# Mutating a nanobody against nucleoid-associated protein BSOLF_2762

The target was the bacterial nucleoid-associated protein BSOLF_2762: MNMQNMMKQVKKMQQEMEKAQEALKHKTVTGTAGGGAVQVEMNGHKEVLSIKLKQEVVDPEDLSMLEDLLVLAVNDALAKVDALAQEDLGKITGGLKLPGLF

The starting binder was this nanobody, numbered sequentially along its chain: QVQLQESGGGLVQPGGSLRLSCAASGFMDSKSFDSWVRQAPGEGREWVSSIKDSKSKRYYADSVKGRFTIARDNVKNTLYLLMDSLKSDDTAVYYCARDDRRIPGESWGQGTQVTVSS

Backbone model:
Amino acid sequence: MNMQNMMKQVKKMQQEMEKAQEALKHKTVTGTAGGGAVQVEMNGHKEVLSIKLKQEVVDPEDLSMLEDLLVLAVNDALAKVDALAQEDLGKITGGLKLPGLF
Amino acid sequence: QVQLQESGGGLVQPGGSLRLSCAASGFMDSKSFDSWVRQAPGEGREWVSSIKDSKSKRYYADSVKGRFTIARDNVKNTLYLLMDSLKSDDTAVYYCARDDRRIPGESWGQGTQVTVSS
Repeated sequence: MNMQNMMKQVKKMQQEMEKAQEALKHKTVTGTAGGGAVQVEMNGHKEVLSIKLKQEVVDPEDLSMLEDLLVLAVNDALAKVDALAQEDLGKITGGLKLPGLF
Repeated sequence: QVQLQESGGGLVQPGGSLRLSCAASGFMDSKSFDSWVRQAPGEGREWVSSIKDSKSKRYYADSVKGRFTIARDNVKNTLYLLMDSLKSDDTAVYYCARDDRRIPGESWGQGTQVTVSS
């Protein structure tokens, strides 16, 4: 295999990775807690797009419950984004063979 | 990961009562946040009730407040939903869900059918 052909394949993979990274911004996940009482919508770039709450779990005399639910929902969304990104980008790299390629 | 299994559903007349159970494997602590959620045919999931631990506050959707009671038995590692004064609008598949700070994401059961038919 000559160096020119290998460099063309590396550049093609890099272009596919860039397109897949950009496309992740338009994919969304929903993190939830409390059986859906708190819902956090997040895109593949880990930007929070919306938060929805059930009024019935908002207790003015115990804010710590809502705070706990929000932490759980945000962390659930973050884990789902990581899984989505790993699936989409992992298919392009085939398990990534070349260090520093991105 | 916690495995959850609902039971106790069935066919009941309006005004009747049912007790749903959610058996959990791997429940280790009273720190979990447990919920009941239902889904009627052709509709999205509707939050019904939540409990943070066996001693803490219980929360209910306005549509079931005064009729449904959530409870948890830490000895049996089982979540309950006591449903009274059932209406046709309560017909749905009922799911239990668990949130635990130590495990990312929610655990869900497979559901139990409740049908209220006049």

Every complex here was modelled by computer, so structures and outcomes alike are predictions, not measurements.

1. We begin with K52R, in the binder's CDR2, where Lys52 formed a salt bridge with Asp68 on a target helix. The mutation was predicted to be beneficial, and this candidate became the parent, the design on which further mutations were built and judged. Arg52 made the same salt bridge, so the gain may have come from its longer reach and broader charged group meeting the carboxylate more comfortably.

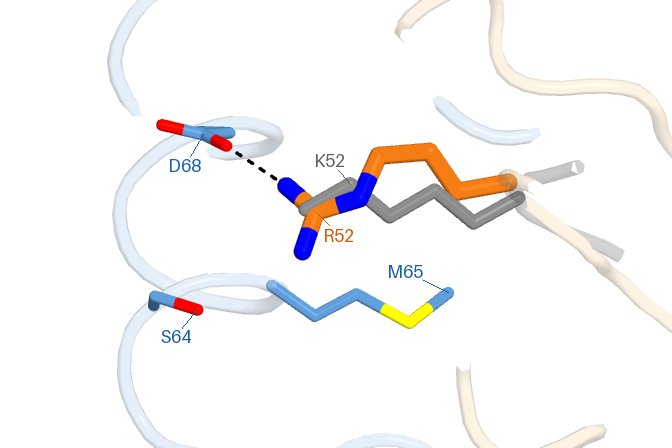
K52R beside target Ser64, Met65 and Asp68, with the old side chain in gray, the new one in orange and target residues in blue. Dashes in these pictures mark polar contacts in a single prediction; the text counts only contacts that most of the models share.

2. Next came P104L, at a CDR3 proline that had no lasting contact with the target. It was predicted to be neutral, and the parent stayed. Leu104 found no steady partner either. Packing shifted elsewhere, with binder Phe33, for instance, trading target Asp68 and Leu72 for Gly34, but the shifts apparently balanced out.

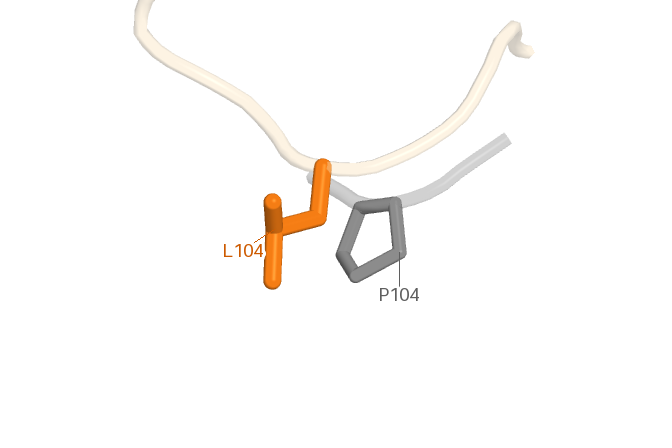
P104L, with no target residue near enough to be drawn.

3. R101A removed a long, charged CDR3 side chain that, in the parent, only grazed target Leu72. Affinity was expected to stay about the same, and the mutation was not kept. Ala101 grazed the same leucine, suggesting that the arginine had been contributing little. Notice that binder Lys57 also lost its salt bridge to target Glu61, at no evident cost.

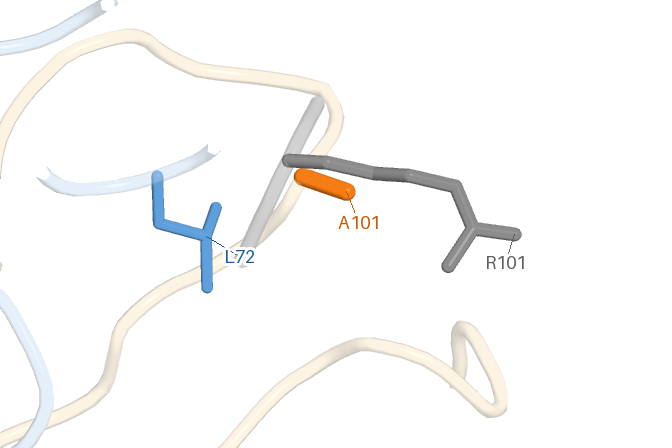
R101A beside target Leu72.

4. Back in CDR2, Y59S replaced a tyrosine that lay against target Val57, Asp59 and Met65 and hydrogen-bonded to that aspartate. This was expected to reduce affinity greatly, so the tyrosine stayed. Ser59 touched only Met65, and the bridge from binder Lys57 to target Glu61 disappeared again. Serine still offers a hydroxyl, but it probably takes the ring to cover this nonpolar patch and carry the hydroxyl out to the aspartate.

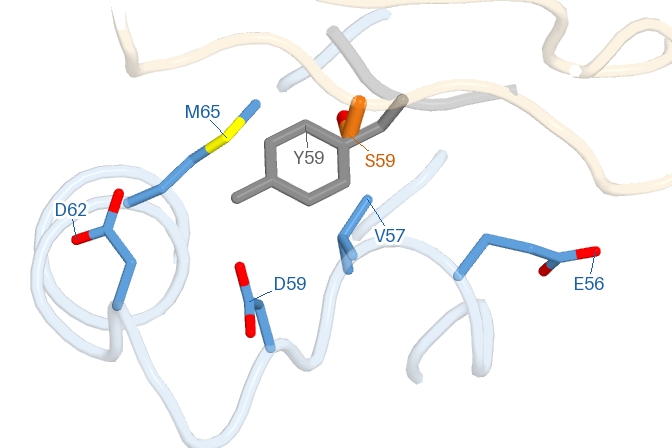
Y59S among target Glu56, Val57, Asp59, Asp62 and Met65.

5. Now consider E106L, in CDR3. Binder Glu106 rested on target Thr32 and Ala33, hydrogen-bonding to the threonine and to the backbone of Gly34 and Gly35 in the adjoining glycine loop. The mutation was predicted to be deleterious and was set aside. Leu106 merely brushed target Thr32, Gly35 and Asp76, although binder Asp99 gained contact with target Leu72. A leucine side chain cannot form hydrogen bonds, which likely made it a poor match here.

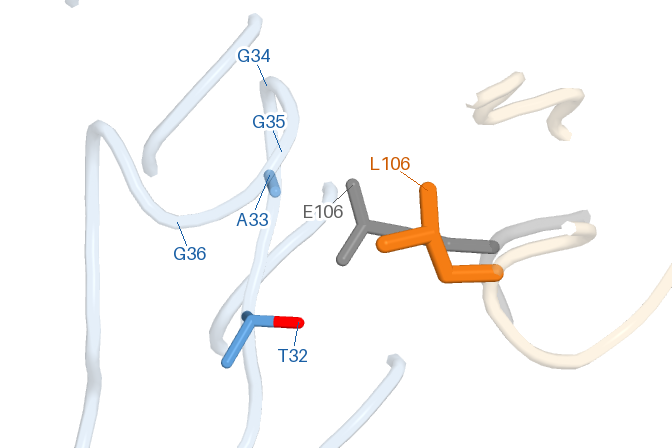
E106L beside target Thr32, Ala33, Gly34, Gly35 and Gly36.

6. S35Y put an aromatic ring in CDR1, where binder Ser35 touched target Gly34 and hydrogen-bonded to its backbone. It was predicted to be strongly deleterious, and the parent was retained. The candidate could not be placed reliably on the target, so there were no new contacts to interpret. One plausible reading is that the glycine loop lay too close to leave room for tyrosine.

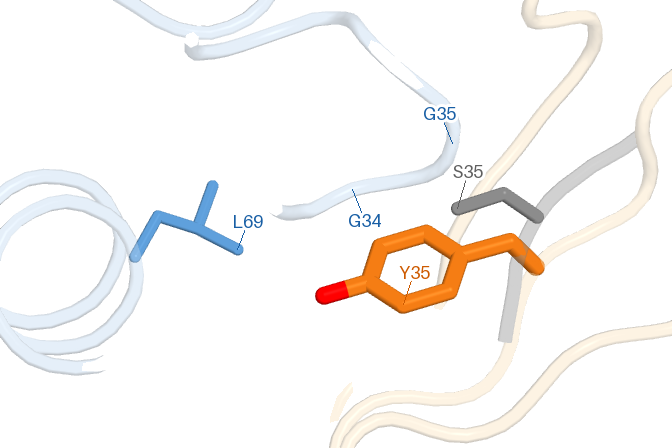
S35Y with target Gly34, Gly35 and Leu69.

7. K57H changed a CDR2 lysine that leaned on target Asp59 and formed salt bridges with it and with Glu61. The swap was expected to reduce affinity and was dropped. His57 instead touched and hydrogen-bonded to the target's Asp62. Histidine is shorter and mostly uncharged at neutral pH, so it probably complemented this acidic loop less well.

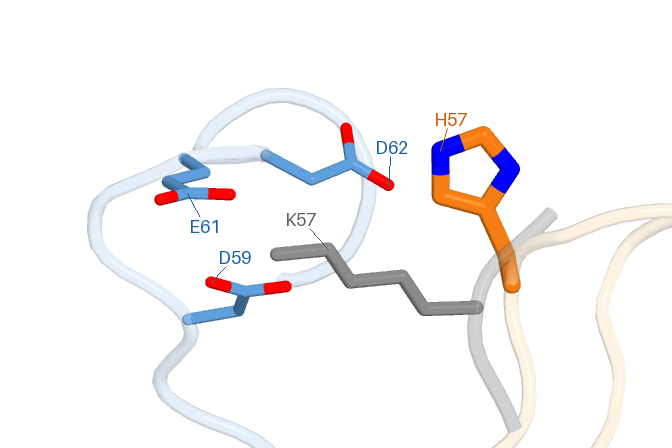
K57H near target Asp59, Glu61 and Asp62.

8. With R52I, the binder arginine that paired with target Asp68 gave way to a branched hydrocarbon. A large reduction in affinity was expected, and Arg52 stayed. No dependable arrangement of the complex emerged. Isoleucine cannot make the salt bridge, which is a likely cause, though its shape may also have mattered.

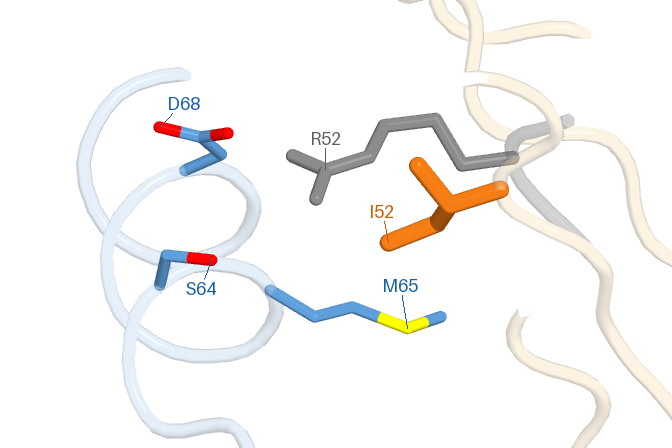
R52I laid onto the parent's pose, with target Ser64, Met65 and Asp68.

9. S35P returned to the binder serine that hydrogen-bonded to the backbone of target Gly34. Proline was predicted to be neutral, leaving the parent unchanged. Pro35 sat against target Gly34 and Gly35 without that bond. Binder Trp47 also lost its bond to Gly34, while binder Phe33 moved from target Asp68 and Leu72 to Gly34, Ala37 and Val57. It seems that a compact residue could make up in packing what it gave away in hydrogen bonding.

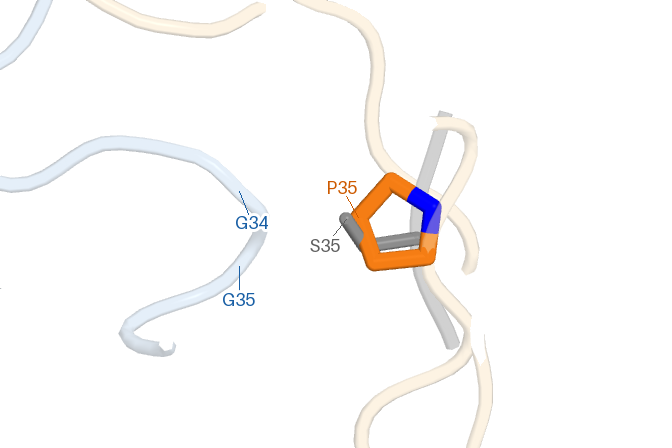
S35P beside target Gly34 and Gly35.

10. S35Q offered a longer polar side chain in place of the same serine next to target Gly34. This mutation was predicted to be severely deleterious and was discarded. Modelling gave no trustworthy placement for the candidate. With proline tolerated and both tyrosine and glutamine disfavored, size probably mattered more here than the ability to hydrogen-bond.

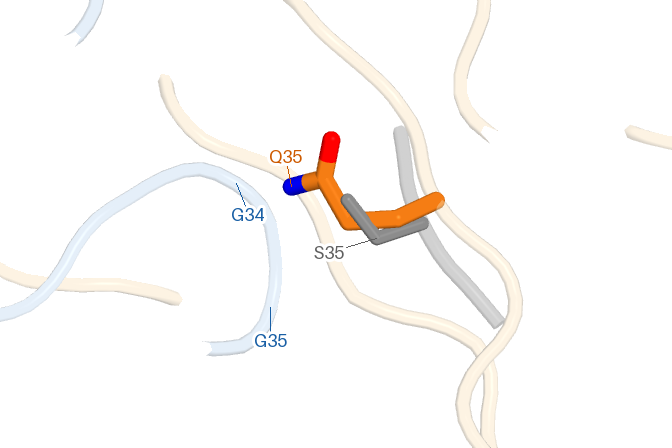
S35Q beside target Gly34 and Gly35.

11. Also in CDR1, F33I replaced a ring that lay across Met65, Asp68, Leu69 and Leu72 on the target helix. It was expected to enhance affinity, and this candidate, carrying K52R+F33I, became the parent. Ile33 kept the methionine and leucines but no longer touched Asp68. Meanwhile, binder Arg52 gained contact with target Met65 and a hydrogen bond to the backbone of Ser64, and binder Asp99 reached target Leu72. The smaller side chain may have fitted the hydrophobic patch while letting its neighbors settle closer.

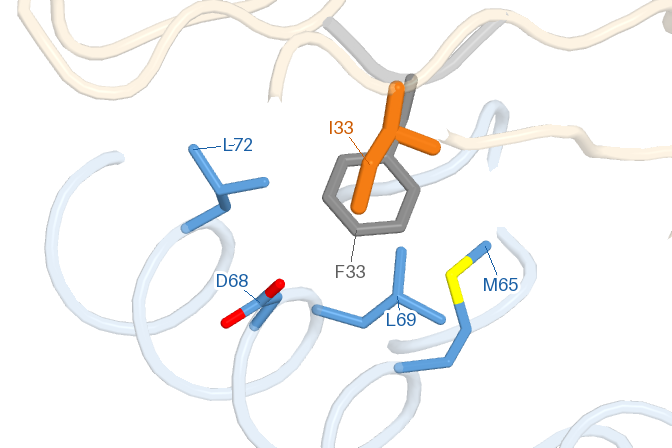
F33I against target Met65, Asp68, Leu69 and Leu72.

12. D99Y altered a CDR3 aspartate that touched target Ala33 and Leu72 and hydrogen-bonded to the backbone of Gly34. The mutation was predicted to be highly deleterious and went no further. Tyr99 lay against target Asp68 and Leu72, having let go of Ala33 and Gly34. The target's Asp62 lost a salt bridge with binder Arg52, though it gained contact with binder Lys57. The bulky ring probably both gave up a hold on the glycine loop and disturbed the charge pairing nearby.

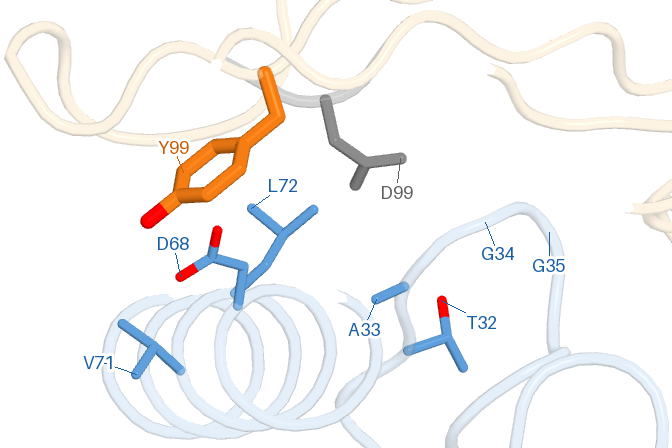
D99Y with target Thr32 through Gly35, Asp68, Val71 and Leu72.

13. E106Q kept the shape of binder Glu106 but removed its charge. In this parent, the glutamate touched target Ala33 and hydrogen-bonded to Thr32 and the backbone of Gly34 and Gly35. The change was predicted to be neutral and was not carried forward. Gln106 lost the glycine bonds, but still touched Ala33 and bonded to both the side chain and backbone of Thr32. Hydrogen bonding, more than charge, seemed to be what counted.

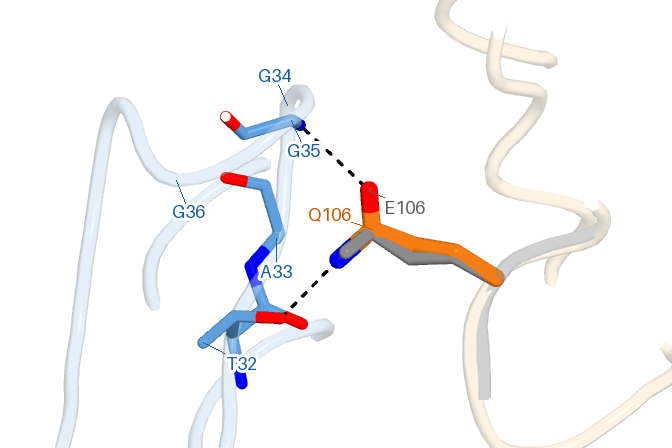
E106Q beside target Thr32 through Gly36.

14. E106V placed a short, branched side chain at the same site, where the glutamate engaged target Thr32 through Gly35. Valine was expected to reduce affinity, so Glu106 remained. Val106 made only glancing contact with Thr32. Like leucine, it presumably suffered from having no polar group to offer the end of this strand.

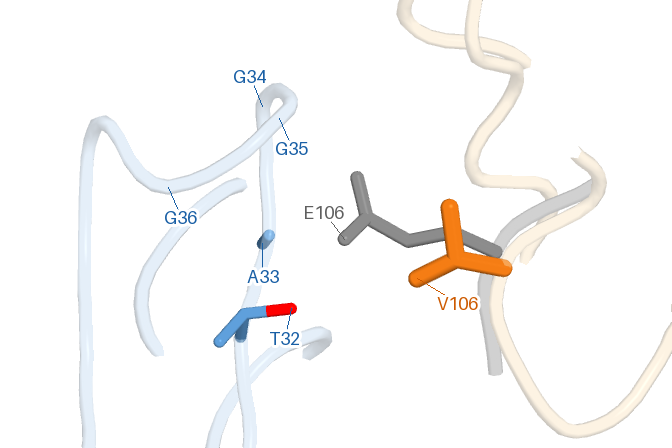
E106V beside target Thr32 through Gly36.

15. R52L revisited binder Arg52, which by now formed salt bridges with target Asp62 and Asp68, hydrogen-bonded to Ser64 and rested on Met65. The mutation was predicted to be deleterious, and the parent stood. Leu52 kept only Met65, and binder Tyr59 lost a hydrogen bond to target Asp62. However, binder Lys57 now bridged to that aspartate, and binder Lys55 bonded to target Ser64. Such compensation may explain why losing the charge cost less than with isoleucine, although the parents also differed.

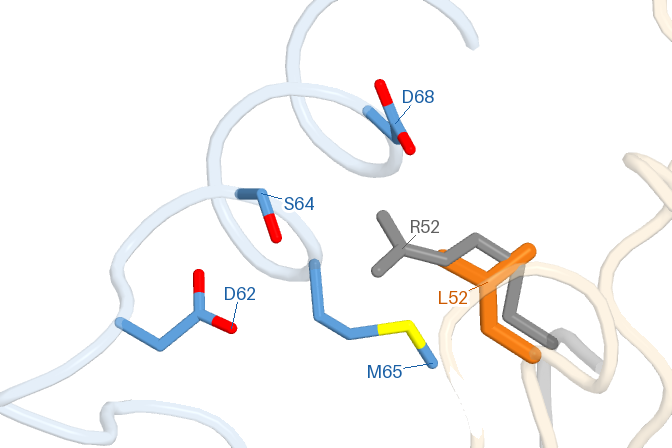
R52L among target Asp62, Ser64, Met65 and Asp68.

16. I51L moved the branch point of a CDR2 side chain that scarcely reached target Met65. The predicted effect was neutral, and Ile51 was retained. Leu51 was just as marginal to the interface, which probably explains why so conservative a swap made little difference.

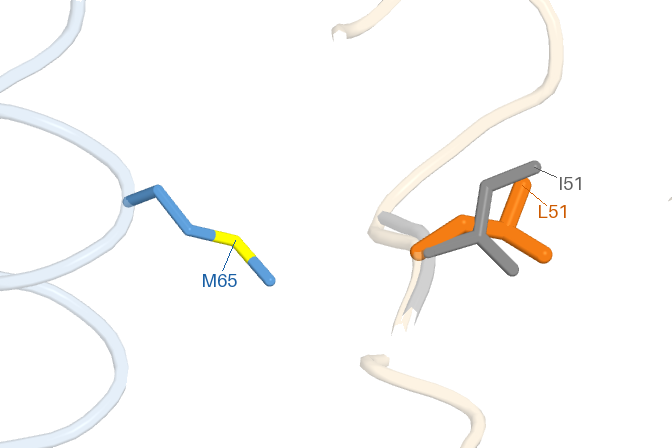
I51L beside target Met65.

The best design overall was therefore K52R+F33I, predicted to be far better than the starting nanobody, with moderate confidence in its modelled interface. Its sequence was: QVQLQESGGGLVQPGGSLRLSCAASGFMDSKSIDSWVRQAPGEGREWVSSIRDSKSKRYYADSVKGRFTIARDNVKNTLYLLMDSLKSDDTAVYYCARDDRRIPGESWGQGTQVTVSS

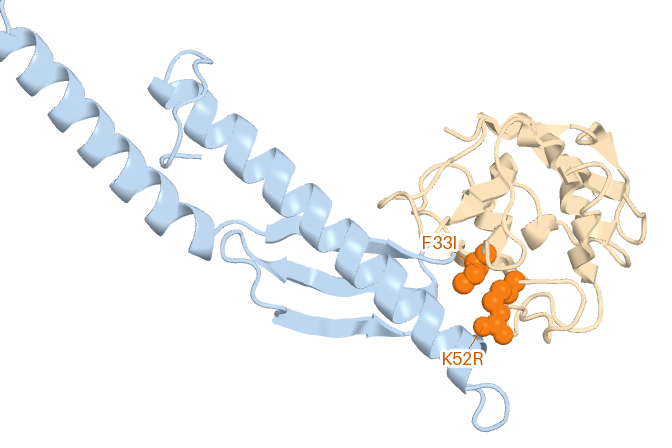
The whole final complex, with the target in pale blue, the binder in pale orange and the side chains changed by K52R+F33I as orange spheres.

So what does this target want from a binder? On its helix, the predictions favored a hydrophobic residue at binder position 33 against Met65, Leu69 and Leu72, with isoleucine preferred to phenylalanine. For the acidic stretch from target Asp59 to Asp68, they favored long, positive side chains, Arg52 and Lys57, together with the ring of binder Tyr59 over target Val57 and Met65.

Around the target's glycine loop, they favored a compact serine or proline at binder position 35, aspartate over tyrosine at 99, and a hydrogen-bonding glutamate or glutamine at 106. Binder framework residues Val37, Trp47 and Trp108 also met this loop but were never varied, while the mutations tried at 51, 101 and 104 mattered little. The predictions argued against bulk at 35 or 99, nonpolar replacements at 52 or 106, histidine at 57, and trimming Tyr59 to serine.